# Nanobody variants against a DUF3630 family protein

Target, a DUF3630 family protein: MSAEFRLVFINHTWYQQNAYDIANKILSLPTYIAKNNAYCLSGSPYWDNGKSRLFDVRLFLEDTQIFIEISAHPPRIEKDLAQLFTWIRSQTEIKILDDDGQISGW

Starting nanobody, numbered sequentially along its chain: QLQLVESGGGLVQAGGSLRLSCTASGSAVRMGWFRQGPGKEREFVAYINIADGEPYYADSVKGRFTISRDNAKNTLYLQMNSLKSEDTAVYYCAAQDLYNVDNEDVWGKGTRVTVSS

The two are predicted to dock like this:
């Protein structure tokens, strides 16, 4: 079971203009491993031959927000998410809300 | 699609060394080596994470094998030292494409390494 969060932008126009830069930042994270419907991150240092990999994090870049599913956050995942969120916060004001709409600890 | 071409396999005496090369035609998230010995399933050997350059090794090869990458040549290397008969296998270069949308990992054709006693 995963925890769900919404990263919301106080400045919606900034997000609309900069979503591509956010995507590029995600692609540069050491834990990034795949993109399908979402950008997928895995904290495992190992590469399983022939096995389907469960992702620790999925990031969905939606029209007005980023939807985030976190199934696990081992240290490599925590480091990369902090790097991403710190970078976004250096660019624009955001809130990261839990599924009840309350400010999360992220 | 990303393509991988291996080279460097051959016959070598136990205790010897060999260097494998793998040239990639495009960008990857990870590149690495797997091997399949006679009568065995394919097993992980080593990989390098392209974003941070960090290498990862199977326990059976730690201290003997070194993985590295030349970004300018888009070429992955596996330096194999202190070779043992147990290292005899076909070695496959593998990569995960940067946009791995419903794709399987990409594999080379393999290069044979034979370690004689």

All structures and binding outcomes described here were computed, and none was measured in an assay.

## 1. Ala95 to Ile

Changing binder Ala95 to Ile, at the base of CDR3, gave tighter predicted binding, and the edit was kept. Both side chains only grazed target Trp47, so the contacts did not explain the gain.

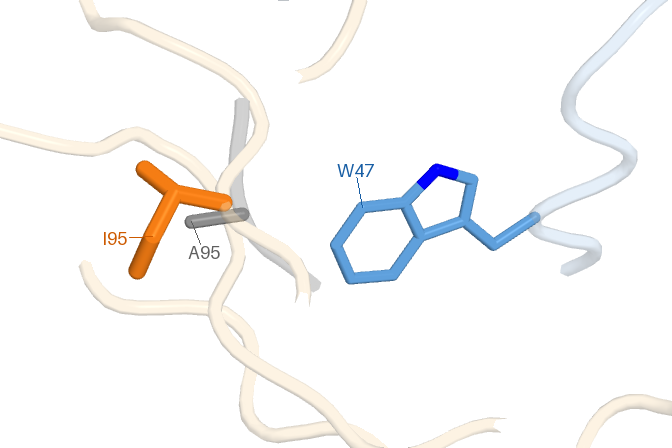
Ala95 to Ile, with the old side chain in gray, the new one in orange and target Trp47 in blue. In every panel, a dashed line is a polar contact in that particular model; the description keeps to bonds found in a majority of the models.

## 2. Ala51 to Trp and Leu98 to Met

With Ala51 to Trp in CDR2 and Leu98 to Met in CDR3, the binder greatly underperformed the best design so far in silico. Ala51 had rested against target Pro30, and the Leu98 backbone had hydrogen-bonded to target Tyr32. The variant had no reliable pose and was dropped. Tryptophan may have crowded the proline, but either edit could have been responsible.

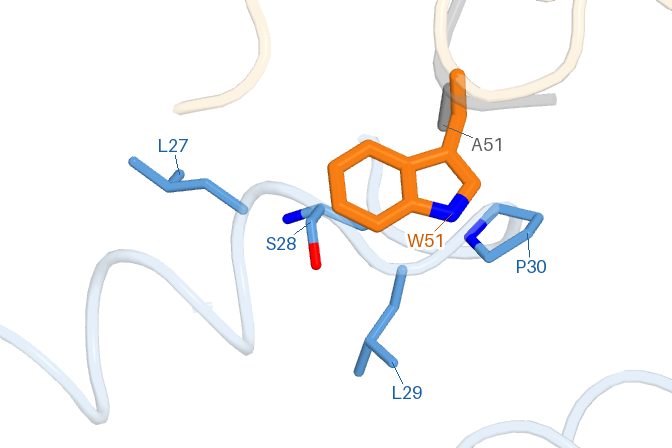
Ala51 to Trp, laid onto the earlier pose beside target Leu27, Ser28, Leu29 and Pro30.

## 3. Tyr56 to Met and Asn100 to Arg

The binder edits Tyr56 to Met and Asn100 to Arg made predicted binding far weaker and were discarded. Tyr56, just past CDR2, had lain against target Pro45, and Asn100 in CDR3 against target Ala34. Aromatic rings pack well with proline, so losing one may have mattered, though the new complex was too uncertain to interpret.

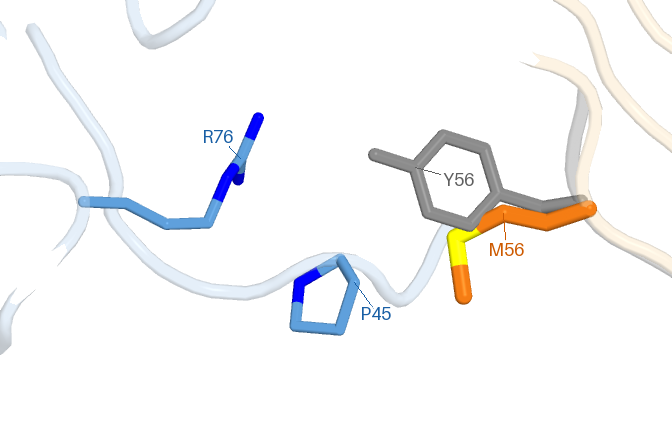
Tyr56 to Met, laid onto the earlier pose near target Pro45 and Arg76.

## 4. Val29 to Phe and Ala51 to Arg

This round paired Val29 to Phe in CDR1 with Ala51 to Arg, and the binder underperformed heavily in silico. Val29 had contacted target Tyr32, and Ala51 target Pro30. Both replacements were much bulkier and perhaps did not fit. No dependable pose emerged, and neither edit was kept.

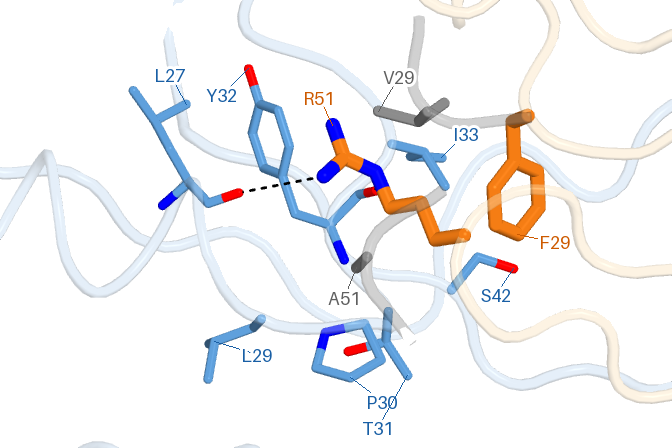
Ala51 to Arg and Val29 to Phe, with target residues including Pro30, Tyr32 and Ile33.

## 5. Ala28 to Ser

Ala28 to Ser, in the binder's CDR1, was predicted to weaken binding greatly and was set aside. The alanine had made no consistent target contact, yet the variant could not be placed with confidence. The contacts offered no explanation.

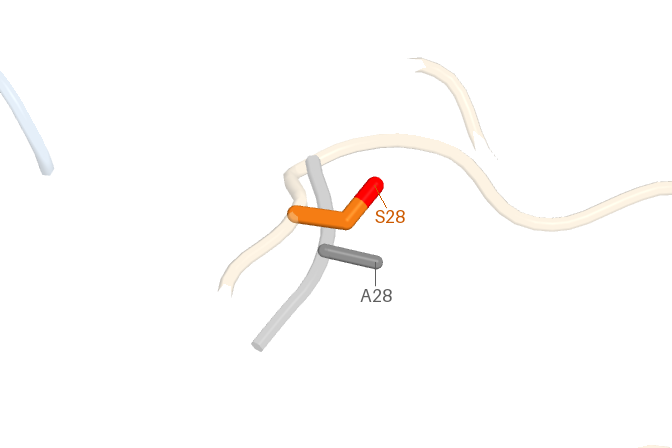
Ala28 to Ser, laid onto the earlier pose, with no target residue near enough to draw.

## 6. Ile95 to Ala and Gln96 to Ile

Combining Ile95 to Ala with Gln96 to Ile gave a binder that far outperformed the best design so far in silico and replaced it. Gln96 had touched target Trp47 and Arg53, whereas Ile96 lay against Trp47, which position 95 still only brushed. Elsewhere, binder Asn100 gained a hydrogen bond to the backbone of target Ile33, and binder Asn103 gained one to target Arg53.

Because round 1 was undone, Ile96 was the only difference from the start and could be credited with the gain over it. A branched hydrocarbon plausibly suited the tryptophan's ring better than a polar amide did.

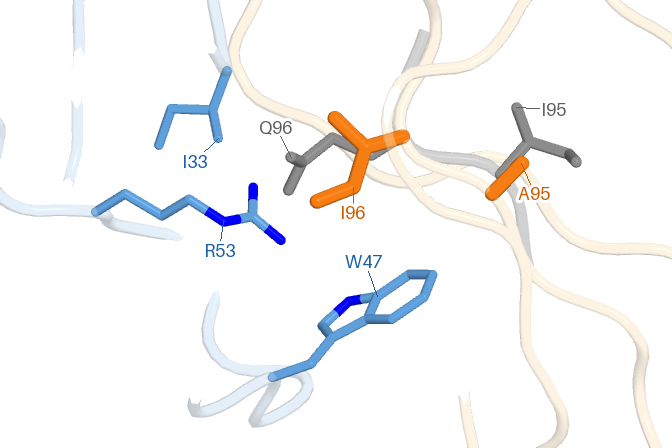
Gln96 to Ile and Ile95 to Ala, with target Ile33, Trp47 and Arg53.

## 7. Asn103 to Trp and Asp105 to Asn

After Asn103 to Trp and Asp105 to Asn in CDR3, the nanobody was predicted to bind much more weakly, so neither edit stayed. Position 103 traded its hydrogen bond to target Arg53 for contact with target Ala34. Asn105 still touched target Trp47 but lacked the aspartate's hydrogen bond to it and salt bridge with Arg53. Binder Arg30 and Tyr99 also lost hydrogen bonds to the target backbone. Removing the charge was a likely cost, though it was not tested alone.

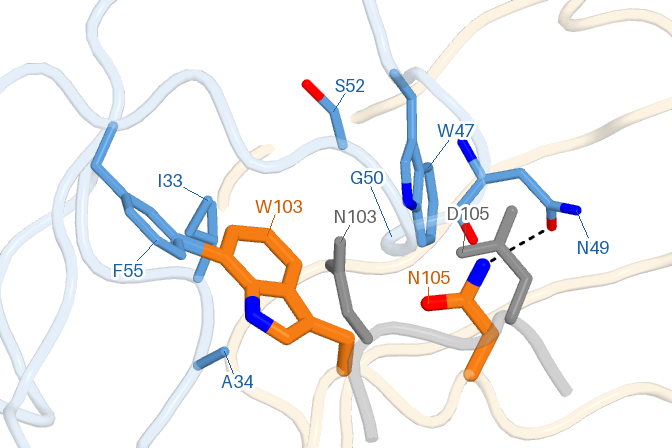
Asn103 to Trp and Asp105 to Asn, with target residues including Ile33, Ala34 and Trp47.

## 8. Arg30 to Glu and Tyr99 to Ile

A binder carrying Arg30 to Glu and Tyr99 to Ile underperformed by a wide margin in silico and was rejected. Arg30 in CDR1 had touched target Trp47 and hydrogen-bonded to the backbone of target Ser44 and Tyr46. Tyr99 in CDR3 had contacted target Leu27 and Lys35, pairing backbones with the latter. Glutamate cannot replace arginine as a hydrogen-bond donor, which may be partly why no trustworthy pose remained.

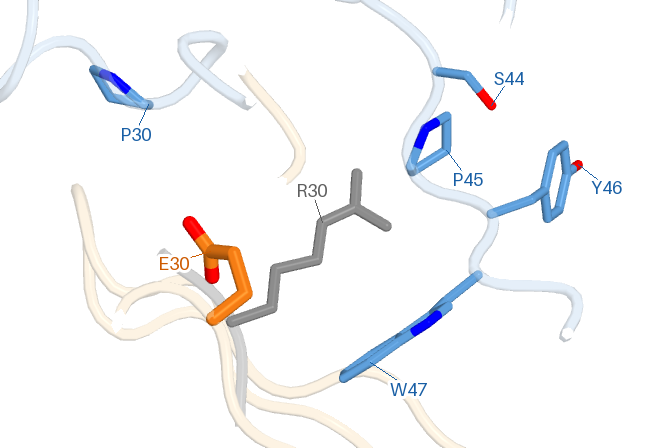
Arg30 to Glu, laid onto the earlier pose by target Pro30, Ser44, Pro45, Tyr46 and Trp47.

## 9. Tyr99 to Glu and Val101 to Pro

Predicted binding was far weaker with the binder edits Tyr99 to Glu and Val101 to Pro, and both were dropped. Glu99 made no lasting target contact, while Pro101 settled against target Ala34 and Lys35. Binder Tyr56 gained a hydrogen bond to target Arg76, but binder Arg30, Asn49 and Leu98 each lost one. A charge may have been ill suited to the surface at target Leu27, or proline may have distorted CDR3.

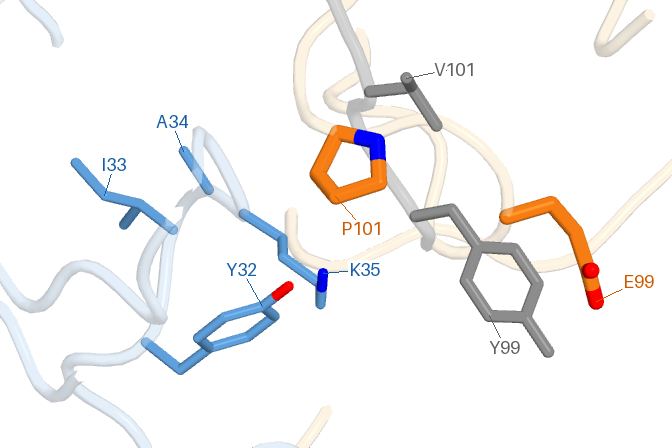
Val101 to Pro and Tyr99 to Glu, with the old binder laid onto the new pose near target Tyr32, Ile33, Ala34 and Lys35.

## 10. Asn49 to His

Editing binder Asn49 to His in CDR2 weakened predicted binding sharply, so asparagine stayed. Histidine preserved the hydrogen bond to the backbone of target Pro30 and added one to target Arg76, but binder Arg30 lost its bond to the backbone of target Ser44. The larger ring may have disturbed that neighbouring interaction.

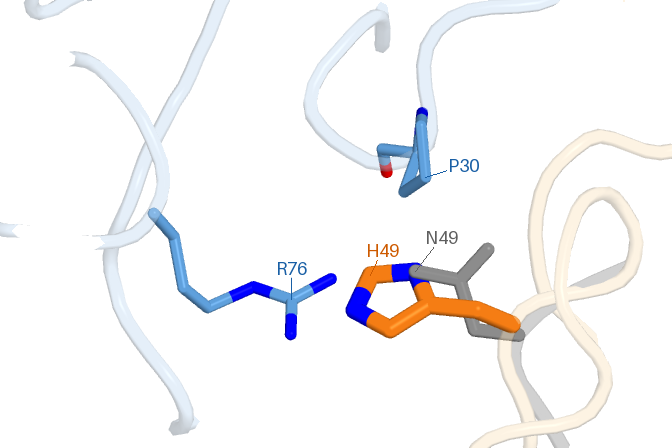
Asn49 to His, with target Pro30 and Arg76.

## 11. Tyr47 to Asn and Tyr56 to Asp

With Tyr47 to Asn and Tyr56 to Asp, on either side of CDR2, the binder strongly underperformed in silico and was discarded. Both tyrosines had pressed against target Pro45, and Tyr47 had also hydrogen-bonded to its backbone. Asn47 retained only the contact with target Trp47, Asp56 scarcely reached the target, and binder Arg30 lost its bond to target Tyr46. As in round 3, the result suggested that Pro45 favored aromatic neighbours.

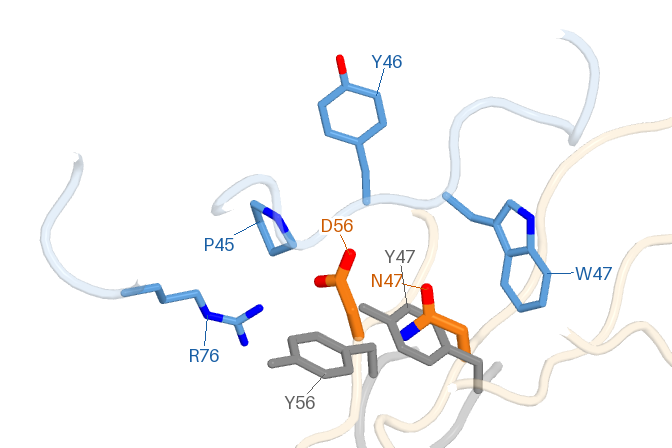
Tyr47 to Asn and Tyr56 to Asp, with target Pro45, Tyr46, Trp47 and Arg76.

## 12. Asn49 to Tyr and Tyr99 to Met

The binder edits Asn49 to Tyr and Tyr99 to Met gave much weaker computed binding and were not kept. Tyr49 touched target Pro30, Thr31 and Arg76, and hydrogen-bonded to the target backbone at Ser44 instead of Pro30. Binder Arg30 switched from target Ser44 and Tyr46 to Ser42, possibly displaced by the tyrosine. Met99 held no steady contact, and binder Leu98 lost its bond to target Tyr32, so both edits may have contributed.

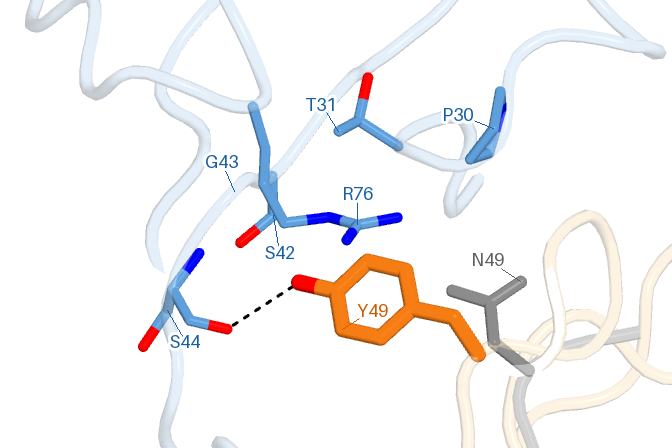
Asn49 to Tyr, with target residues including Pro30, Thr31, Ser44 and Arg76.

## 13. Arg30 to Ser and Tyr47 to Pro

Together, Arg30 to Ser and Tyr47 to Pro left the nanobody predicted to bind far more weakly, and it was set aside. Both original residues had contacted target Trp47 and hydrogen-bonded to the backbone just before it. The variant had no credible pose. Serine was probably too short, and proline may have disrupted the binder's strand.

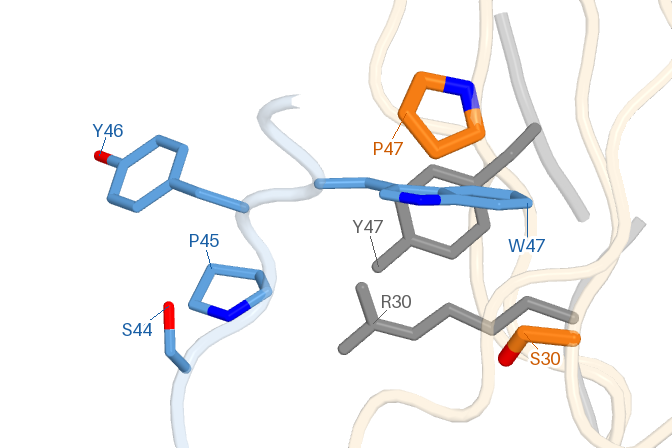
Arg30 to Ser and Tyr47 to Pro, laid onto the earlier pose by target Ser44, Pro45, Tyr46 and Trp47.

## 14. Ala28 to Ser and Val101 to Asp

With Ala28 to Ser and Val101 to Asp, the binder outperformed the best design so far in silico, and both edits were carried forward. Ser28 made no consistent contact, and Asp101, like valine, only skimmed target Lys35 and Asn36. Binder Leu98 gained packing against target Tyr32, while binder Tyr99 lost its packing and backbone bond with Lys35.

Attraction between aspartate and the lysine was conceivable, but no salt bridge appeared. Ala28 to Ser had fared poorly in round 5, so its effect apparently depended on the surrounding sequence.

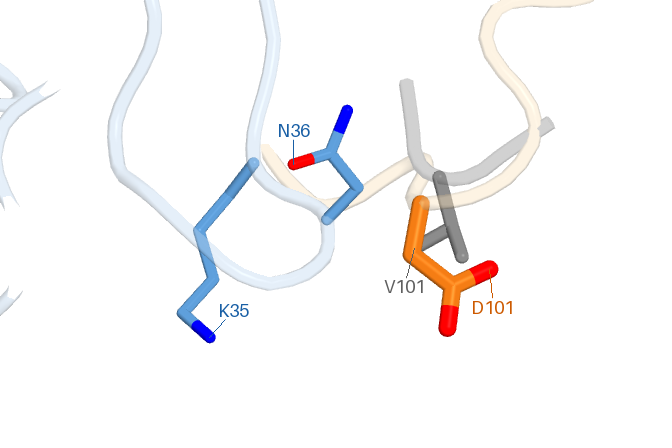
Val101 to Asp, with target Lys35 and Asn36.

## 15. Asn49 to Tyr

On its own, binder Asn49 to Tyr made predicted binding much weaker and was rejected. The ring lay against target Pro30 and Arg76, and the hydrogen bond again moved from the backbone of target Pro30 to that of Ser44. Binder Arg30 exchanged its bonds to target Ser44 and Tyr46 for others to Pro30, Tyr32 and Ser42. With rounds 10 and 12, this suggested that larger residues here pushed the arginine out of its preferred position.

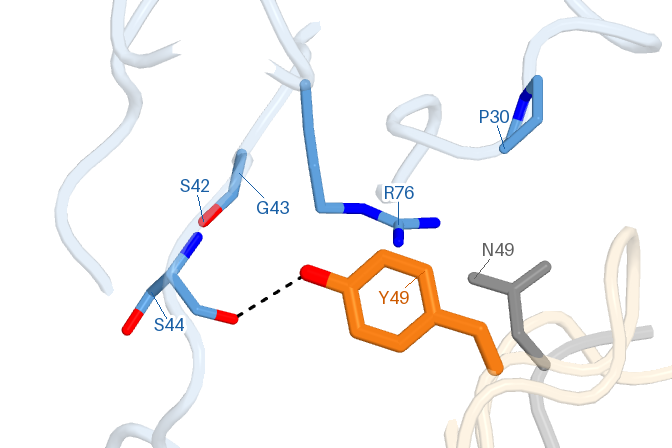
Asn49 to Tyr, with target Pro30, Ser42, Gly43, Ser44 and Arg76.

## 16. Leu98 to Glu

The binder with Leu98 to Glu underperformed severely in silico, so leucine remained. It had nestled against target Leu27 and Tyr32, with its backbone hydrogen-bonded to Tyr32. The variant could not be placed reliably, plausibly because burying a charge against that nonpolar patch was costly.

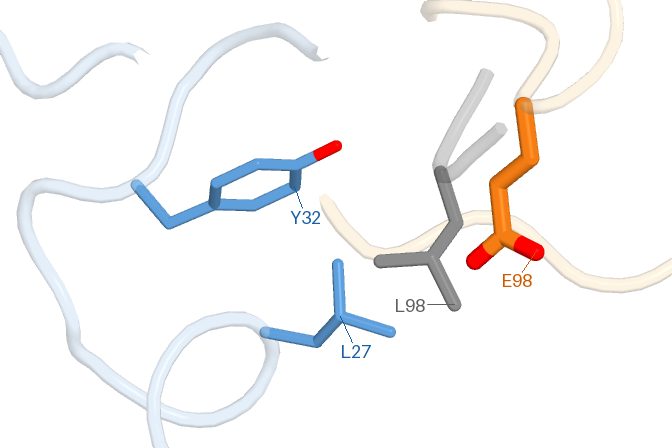
Leu98 to Glu, laid onto the earlier pose beside target Leu27 and Tyr32.

## 17. Gly32 to Lys

Gly32 to Lys, just after the binder's CDR1, gave far weaker predicted binding and was dropped. Glycine had lightly touched target Trp47, whereas lysine hydrogen-bonded to the backbone of target Leu27 and Leu29 in a different pose. The original arrangement probably had no room for a long, charged side chain.

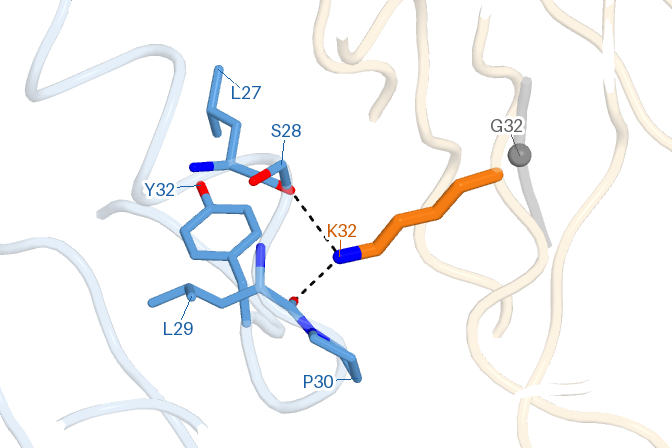
Gly32 to Lys, with the old binder laid onto the new pose near target Leu27, Ser28, Leu29, Pro30 and Tyr32.

## The best design and what the target wants

The round 14 design ranked highest, differing from the start by Ala28 to Ser, Gln96 to Ile and Val101 to Asp. It was predicted to bind far more tightly than the start, with a confidently modelled interface.

Final sequence: QLQLVESGGGLVQAGGSLRLSCTASGSSVRMGWFRQGPGKEREFVAYINIADGEPYYADSVKGRFTISRDNAKNTLYLQMNSLKSEDTAVYYCAAIDLYNDDNEDVWGKGTRVTVSS

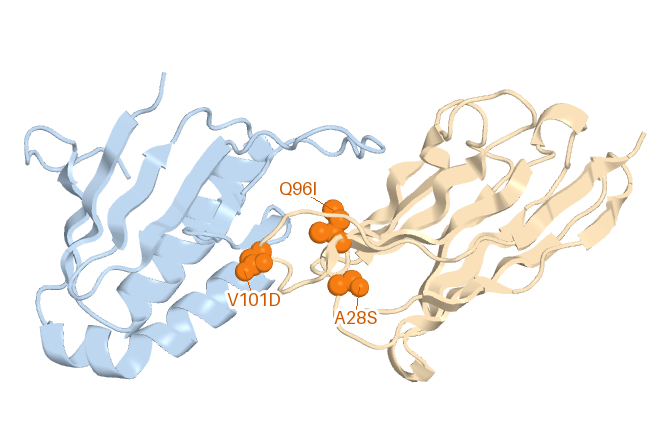
The whole final complex, with the target in pale blue, the binder in pale orange and side chains that differ from the start as orange spheres.

The predictions favored a binder that surrounded target Trp47, using Arg30, Phe34, Tyr47, Ala94, Ile96 and Asp105. The clearest gain came from a branched hydrophobic residue at binder position 96, which in the final model also reached target Ile33 and Arg53. Single edits further supported a compact asparagine at 49, a nonpolar leucine at 98 and glycine at 32.

Paired edits gave less direct support for a long hydrogen-bond donor at binder position 30, tyrosines at 47 and 56 around target Pro45, tyrosine at 99, and an acid at 105 facing target Trp47 and Arg53. The predictions disfavored added bulk at binder positions 32 and 49, and possibly 29 and 51, along with negative charge at 98 and possibly 99. New hydrogen bonds did not rescue variants that broke the link between binder Arg30 and the backbone of target Ser44.